# Substitutions in a nanobody against a PilZ protein

The target is the type IV pilus assembly protein PilZ from Rhodocyclales.

Target sequence: MRLQTEEDDDVGTDGADQEGTAAEPRAAKGFSFDDMRLGVGDRLQVECPVATGGHRSFVRVVGYMQDTSLIVTTPTAGGKRIGLVEGDLLVVRVFSRQSAFAFRAHVLRVCRLPFEYLHLSFPTLIQGSIIRKATRVRTQLPADTGPEAAGAETVPGVLLNMSATGVLLHTKTALGDKGAAVVLRFTLKLHDVDNELTVVAEIRNVEQAIDADGIEYYYGLDFRDNVPRTRMLIRSFVYQTIIEQPRHVI

Starting nanobody, numbered sequentially rather than by an antibody scheme: QVQLVESGGGMVQPGGSLRLSCAASGFNFSFFPMSWVRRAPGKGPEWVSTIGSNGGRTYYADSVKGRFTISRDNAKNTLYLQMNSLKPEDTALYYCARVVIFGGVTFEYDYWGQGTQVTVSS

The two are predicted to dock like this:
């Protein structure tokens, strides 16, 4: 099974993700507008129509009138406004501490004065999901790794995603089968401070792929019980990523 | 499972030397940074020295800088502390500790040995 690249949904529909990533998605809950707790200045991610370049951009809430419109700043790409017109359909995404929301909205009006903003249709169908301890974020973190057994050699790898409970590890060297323990050493940057962590994890699944240079391995790993501070650092990194780089949420 | 066993402690006169050893087993020693921590009578634990996983970086508390040398032999799964110019205030139970957070301003440990006693007195 091949990993899905991003945002497909809950990600798993056409079968492109599988440590359970092709597992059926959890049913979405219906939410009210008030459940999103939007206020002036809050950031939303908007996905613009393919005809405008298909950009995903951040905008800010300017305000709203219940059942009439949601007012946001006009999205930009590369510092230039995206050429939206009335009737264009946007996908709007909102991330809170423990929930994620999405809805579709049409551009009702494109406004240019006194600044560039849009009236969007007020959402009536809001889908959401609970961000749980297993929420994953995309990473590209270099790691040193190897079997836990004494004397095993260190090999390089890359952490491709991370949650509070585990990682996806890519290597060019076989590390073992499901159930085996491996050691990981990697650095998390939190608020300009580097923290080098050394953790033990258990292989939950392994996938192989062939590239031009041979076999590549993808290990789904669950962290073993870590000391409380290690658990807090990993969670802080995941939550920092969710808040500051929501495009990396899987 | 993980074991850390210290040895090499003893009684020595001021100005003397001792070499402590810590035998590690049950884990891949070469992956982990390691520390020496000591506990003097009536006091809390005091960090002494830390060495990186490959032995390249070493760190010392100001109270022992220039007198103590931390080293490791990854082929023998052993951590060492060479203690020279010993003073009565170096009297303590010395522990070997496995580091799981290495960086920033603090170190965090998940396993400790039983300790080896060092006594410096006339």
């Amino acid at each position: 099974m091949r990993l899905q690249t991003e945002e497909d949904d809950d990600v798993g529909t056409d079968g492109a993700d599988q440590e359970g990533t092709a597992a059926e998605p959890r049913a979405a809950k219906g939410f009210s507008f008030d459940d999103m707790r939007l206020g002036v200045g809050d950031r939303l991610q908007v996905e613009c129509p393919v005809a405008t370049g298909g950009h995903r951009s951040f905008v800010r809430v300017v305000g709203y009138m219940q059942d009439t419109s949601l007012i946001v700043t006009t999205p930009t790409a590369g510092g230039k406004r995206i050429g939206l017109v009335e009737g264009d359909l946007l996908v709007v995404r909102v991330f809170s501490r423990q929930s994620a929301f999405a809805f579709r909205a049409h551009v009702l009006r494109v406004c240019r004065l006194p600044f560039e903003y849009l009236h969007l249709s007020f959402p009536t169908l809001i889908q959401g999901s609970i961000i749980r301890k297993a929420t994953r974020v995309r990473t590209q973190l270099p790691a040193d790794t190897g079997p836990e057994a004494a004397g095993a050699e260190t090999v390089p790898g890359v952490l491709l995603n991370m949650s509070a409970t585990g990682v996806l590890l890519h290597t060019k060297t076989a590390l073992g089968d499901k159930g085996a323990a491996v050691v990981l050493r990697f650095t998390l940057k939190l608020h300009d401070v580097d923290n080098e962590l050394t953790v033990v994890a258990e292989i939950r699944n392994v996938e192989q792929a062939i590239d031009a240079d041979g076999i590549e391995y993808y290990y789904g790993l669950d962290f073993r019980d870590n000391v409380p501070r290690t658990r807090m650092l990993i969670r802080s990194f995941v939550y920092q990523t969710i808040i500051e780089q929501p495009r990396h949420v899987i | 499972q993980v074991q850390l066993v210290e040895s090499g402690g003893g009684m020595v006169q001021p100005g003397g030397s001792l070499r402590l050893s810590c035998a590690a087993s049950g884990f891949n020693f070469s992956f982990f940074p390691m520390s020496w921590v000591r506990r003097a009578p009536g006091k809390g634990p005091e960090w002494v020295s830390t060495i990186g996983s490959n032995g390249g970086r070493t760190y010392y508390a100001d109270s022992v800088k220039g007198r103590f040398t931390i080293s490791r032999d990854n082929a023998k799964n052993t951590l060492y502390l060479q203690m020279n110019s010993l003073k009565p205030e170096d009297t303590a139970l010395y522990y070997c500790a496995r580091v799981v957070i290495f960086g920033g301003v603090t170190f965090e440990y998940d396993y400790w040995g039983q300790g080896t006693q060092v006594t410096v007195s006339s």

All structures and outcomes here come from computation, and none from measurement.

## The CDR3 strand

The first mutant carries Gly103Thr in the nanobody's CDR3, and it is predicted to stabilize the complex greatly. Gly103 only grazes target Asp194, and Thr103 makes similarly light contact with Asp194 and Asn195, too little to explain so large a gain. One possibility is that threonine, which branches at its beta carbon and favors an extended backbone, steadies CDR3 where it pairs with a target strand. This mutant becomes the parent sequence, on which further substitutions are made.

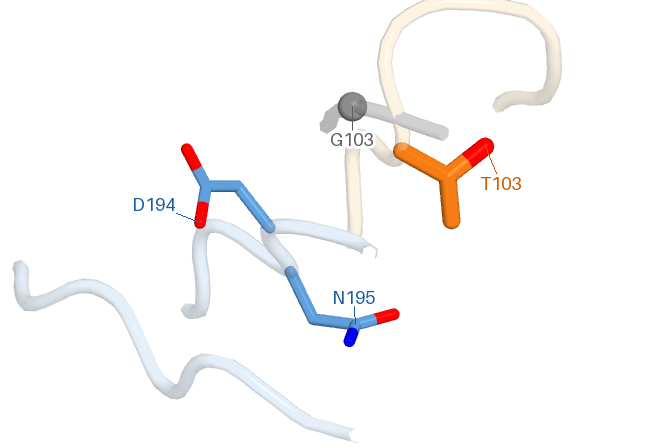
Gly103Thr is shown with the old residue in gray, the new side chain in orange, and target Asp194 and Asn195 in blue. Only one of the repeated predictions is pictured each time, with dashes for its possible hydrogen bonds; some don't hold up in repeat predictions, and the text doesn't count them.

Combining Val100Tyr with Thr103Tyr gives a far poorer predicted binder. In the parent, Val100 forms a backbone-to-backbone hydrogen bond with target Thr198, while Thr103 brushes target Asp194 and Asn195. The mutant cannot be placed reliably on the target. Large rings may crowd the paired strands, but the blame cannot be assigned to either tyrosine, and neither is kept.

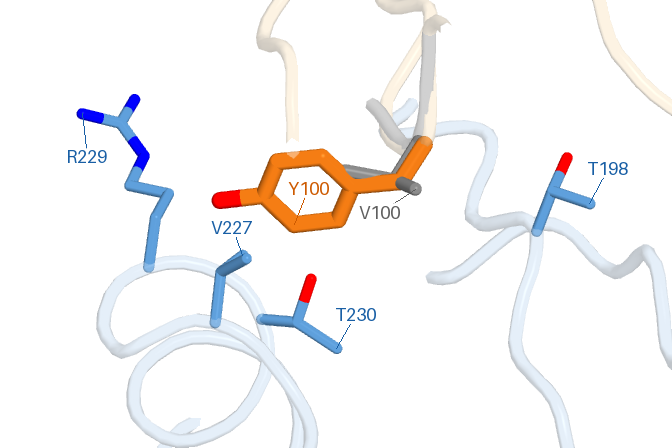
Val100Tyr, with the mutant overlaid on the parent's pose, is shown near target Thr198, Val227, Arg229 and Thr230.

## The aromatic residues of CDR1

Phe31Gly is expected to hurt. The binder's Phe31 lies against target Asp144, Thr145, Thr154, Val183 and Arg185, and its backbone hydrogen-bonds to Arg185. Glycine loses that bond and keeps only faint contacts. Binder Ser30 gains a hydrogen bond to the backbone of target Ala152, but binder Asn28 stops resting on target Ala149. The patch probably needs a side chain to cover it, and Phe31 stays.

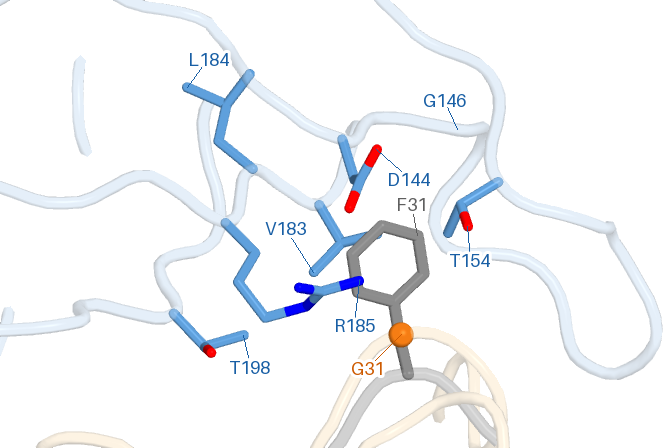
Phe31Gly is shown among target residues including Asp144, Thr154, Val183 and Arg185.

For Phe27Ile, the predicted effect is negative. Binder Phe27 just reaches target Glu148 and Ala150, and isoleucine just reaches Glu148 alone. Such marginal contacts say little about the result. The ring may instead support the shape of CDR1, positioning its neighbors for the target. The parent sequence is unchanged.

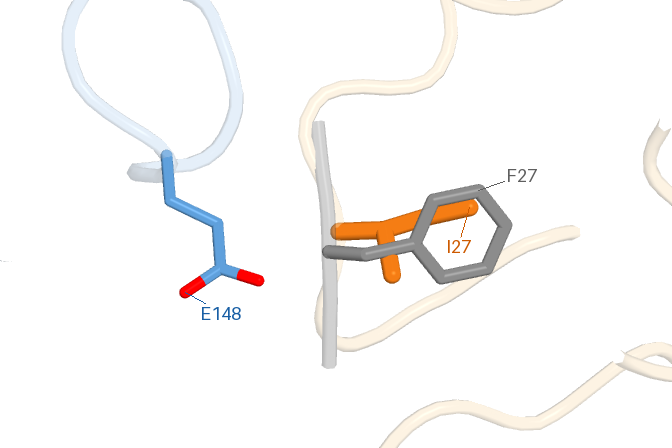
Phe27Ile is shown beside target Glu148.

## Nonpolar contacts in CDR3 and CDR1

Together, Val100His and Ile101Asp are predicted to destabilize the complex severely. In the parent, Val100 pairs with the backbone of target Thr198, and Ile101 nestles against target Leu197, Arg229 and Leu233. No dependable bound arrangement emerges for the mutant. Aspartate might seem a good partner for arginine, but burying its charge beside leucines is likely to be costly. This mutant cannot separate that cost from the histidine's, and both substitutions are dropped.

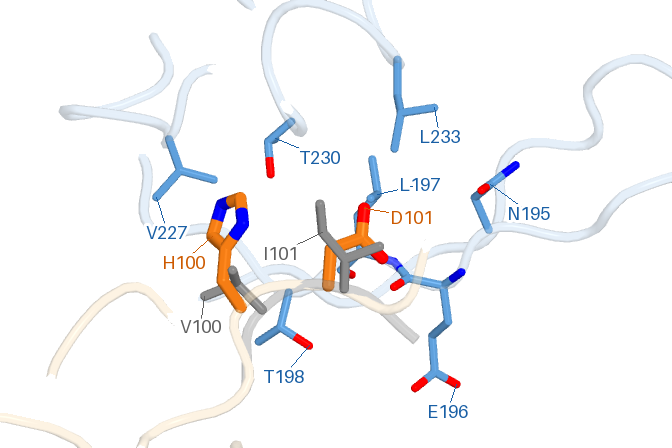
Val100His and Ile101Asp, overlaid on the parent's pose, are shown with target residues including Leu197, Thr198, Val227 and Leu233.

Val100Lys, made alone, has a strongly negative predicted effect. Valine's backbone bond to target Thr198 gives way to a binding mode too uncertain to interpret. Lysine has the same backbone groups, so the side chain is the likely cause: compact valine suits a strand, whereas a long, charged residue may fit poorly here. Val100 remains.

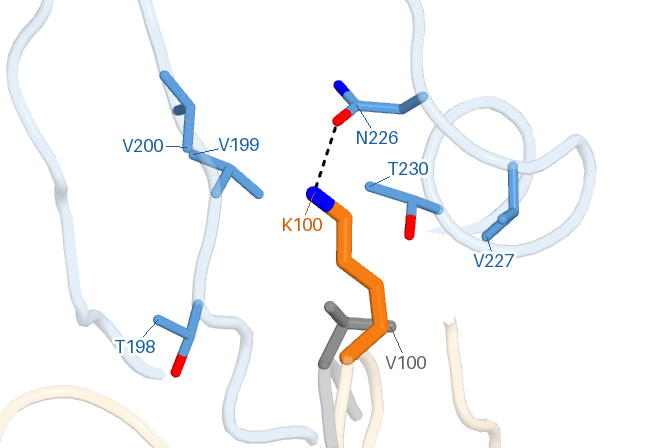
Val100Lys is shown near target residues including Thr198, Val200, Val227 and Thr230.

The mutant pairing Phe31Ile with Arg57Gly is a better predicted binder. Ile31 retains the packing against target Asp144, Thr145, Thr154 and Val183 and the backbone hydrogen bond to Arg185, though it no longer packs against that arginine. Binder Asn28 also loses its packing with target Ala149. Position 57, in CDR2, has no persistent target contact before or after. A smaller nonpolar residue at 31 may fit more comfortably, but an indirect effect of Gly57 cannot be excluded. Both substitutions enter the parent sequence.

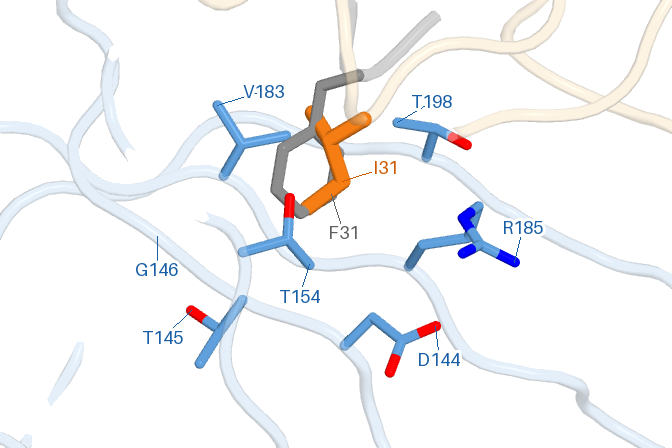
Phe31Ile is shown with target residues including Asp144, Thr145, Thr154, Val183 and Arg185.

Ile101Gln is expected to hurt badly. The parent's Ile101 sits among target Leu197, Arg229, Thr230 and Leu233, where a strand meets a helix, and with glutamine the nanobody has no convincing placement. Glutamine is uncharged, which suggests that polarity, or the loss of isoleucine's shape, is enough to upset this site. Isoleucine is retained.

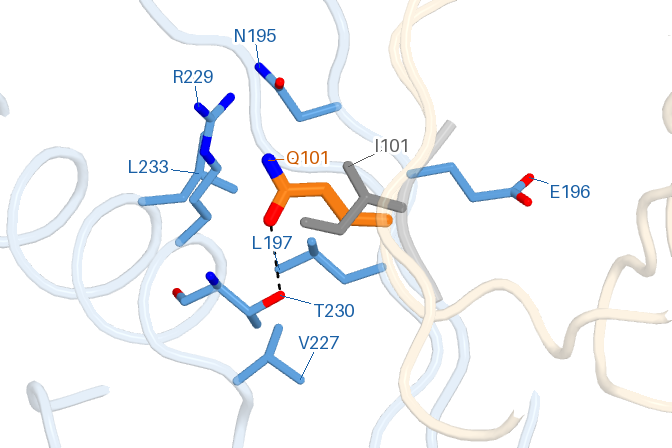
Ile101Gln is shown among target residues including Leu197, Arg229, Thr230 and Leu233.

## CDR1 and the target loop around Glu148

Asn28Ser yields a poorer predicted binder. The binder's Asn28 hydrogen-bonds to the backbone of target Pro147 and Ala152. Serine preserves the backbone bond and packing with target Glu148 but loses those side-chain bonds, presumably because its hydroxyl lacks the reach of an amide. New packing between binder Ile31 and target Arg185 does not make up the difference, so Asn28 stays.

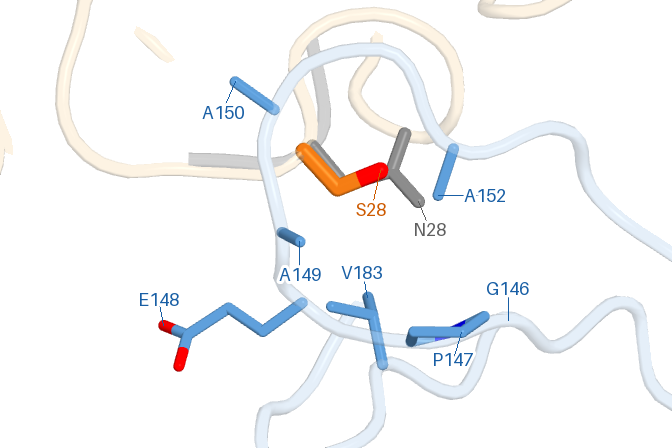
Asn28Ser is shown with target residues including Pro147, Glu148, Ala149 and Ala152.

Phe27Leu is predicted to destabilize the complex greatly. Both residues skim target Glu148, Ala149 and Ala150, so the differences lie elsewhere in CDR1. Binder Asn28 loses its hydrogen bond to target Ala152, and binder Ile31 trades its backbone bond to target Arg185 for packing. Along with Phe27Ile, this suggests that the aromatic ring organizes the loop in a way these aliphatic residues do not. The parent keeps Phe27.

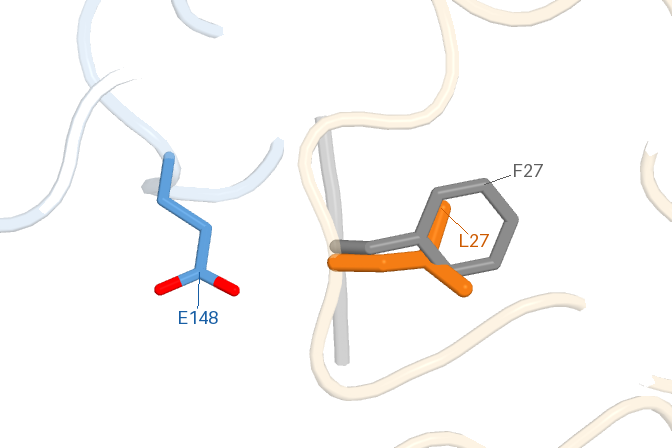
Phe27Leu is shown next to target Glu148.

With Ile31Tyr, the predicted effect is strongly negative. Tyrosine keeps the contacts with target Thr154, Val183 and Arg185, but leaves Asp144 and Thr145 for Gly146, Ala152 and Glu153. It also hydrogen-bonds to the backbone of target Pro147 and Ala152. Meanwhile, binder Asn28 loses its own bond to Pro147 and engages target Ala149 and Ala150. The hydroxyl, absent from phenylalanine, may compete with Asn28, so that new bonds come at a neighbor's expense. The substitution is discarded.

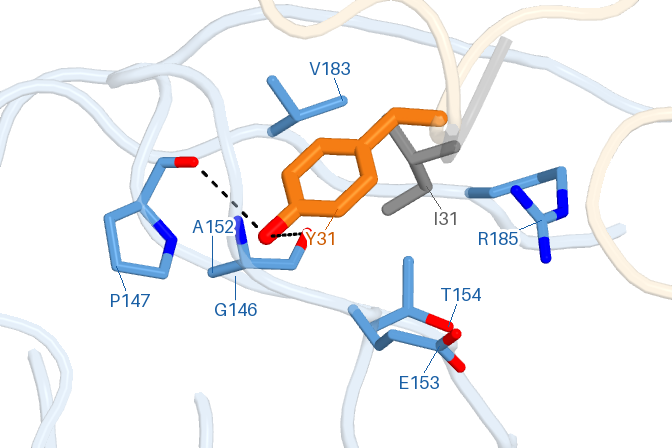
Ile31Tyr is shown with target residues including Gly146, Pro147, Ala152, Glu153 and Thr154.

## Side chains along the target's strands

Phe102Ile, in CDR3, is expected to help. Both residues form a backbone-to-backbone hydrogen bond with target Glu196, but isoleucine also packs against that residue, and binder Thr103 gains a hydrogen bond to target Asn195. Another beta-branched residue plausibly settles CDR3 more closely along the target strand. Ile102 joins the parent sequence.

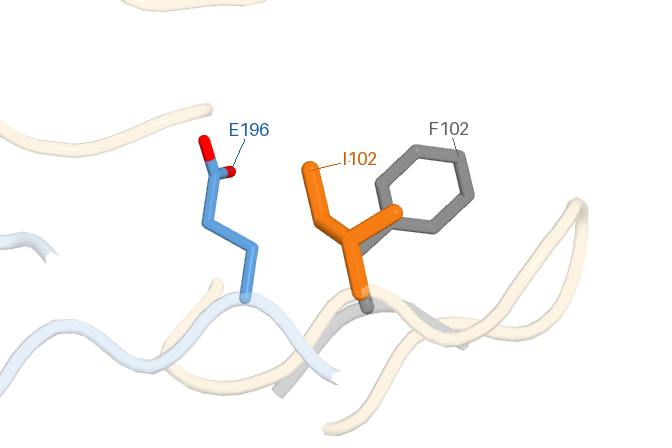
Phe102Ile, with the earlier binder overlaid on the new pose, is shown beside target Glu196.

Ile31Leu is predicted to be essentially neutral. Leucine reproduces the packing against target Asp144, Thr145, Thr154 and Val183, along with the backbone hydrogen bond to Arg185. Size and nonpolar character appear to matter more here than the position of the branch. With nothing gained, Ile31 is kept.

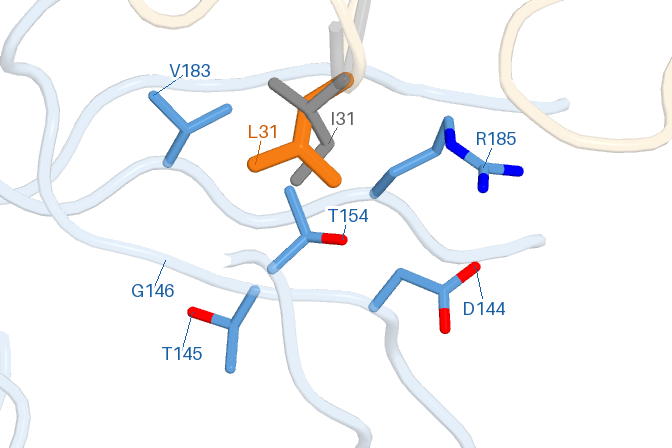
Ile31Leu is shown among target residues including Asp144, Thr145, Thr154, Val183 and Arg185.

Val100His on its own makes a much poorer predicted binder. Histidine maintains the backbone bond to target Thr198 but loses the packing that valine makes with target Val227 in this parent. Binder Asn28 gains contact with target Val183, and binder Gly104 gains a backbone bond to target Asp194, yet these do not compensate. As with lysine, a larger, more polar residue seems ill suited to this space, and valine stays.

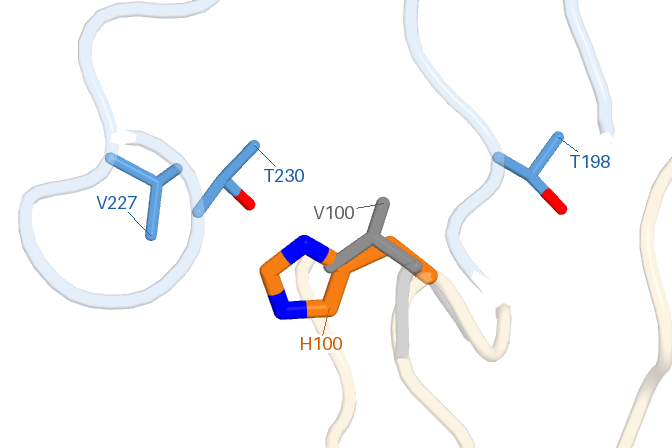
Val100His is shown near target Thr198, Val227 and Thr230.

## The whole interface

The best design of the series carries Phe31Ile, Arg57Gly, Phe102Ile and Gly103Thr. It is a far better predicted binder than the starting nanobody, and its interface is modelled with confidence.

Final sequence: QVQLVESGGGMVQPGGSLRLSCAASGFNFSIFPMSWVRRAPGKGPEWVSTIGSNGGGTYYADSVKGRFTISRDNAKNTLYLQMNSLKPEDTALYYCARVVIITGVTFEYDYWGQGTQVTVSS

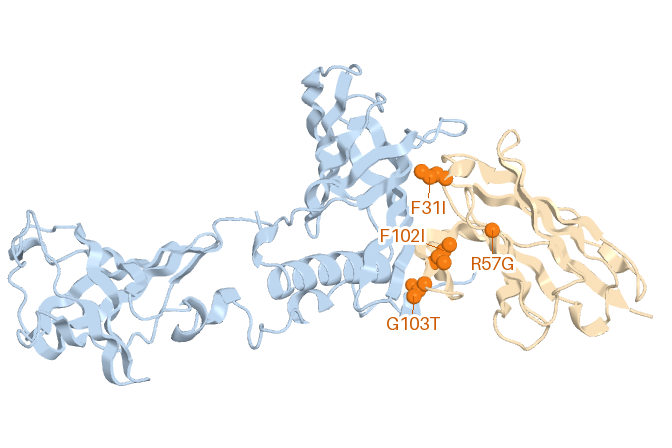
The final complex is shown with the target in pale blue, the binder in pale orange, and the side chains that differ from the start as orange spheres.

The predictions favor a CDR3 that pairs its backbone with target Glu196 and Thr198 and carries beta-branched residues from 100 to 103. Val100 fits against target Val227, Ile101 covers the patch around target Leu197 and Leu233, Ile102 rests on target Glu196, and Thr103 hydrogen-bonds to target Asn195.

In CDR1, they favor phenylalanine at 27, asparagine at 28 to bond with the target's backbone, and a medium-sized nonpolar residue, isoleucine or leucine, at 31. Binder Phe32, Ser53 and Glu108 also contact the target, although alternatives there are untested.

The predictions argue against bulky or charged residues at 100, polar ones at 101, isoleucine or leucine at 27, serine at 28, and glycine or tyrosine at 31.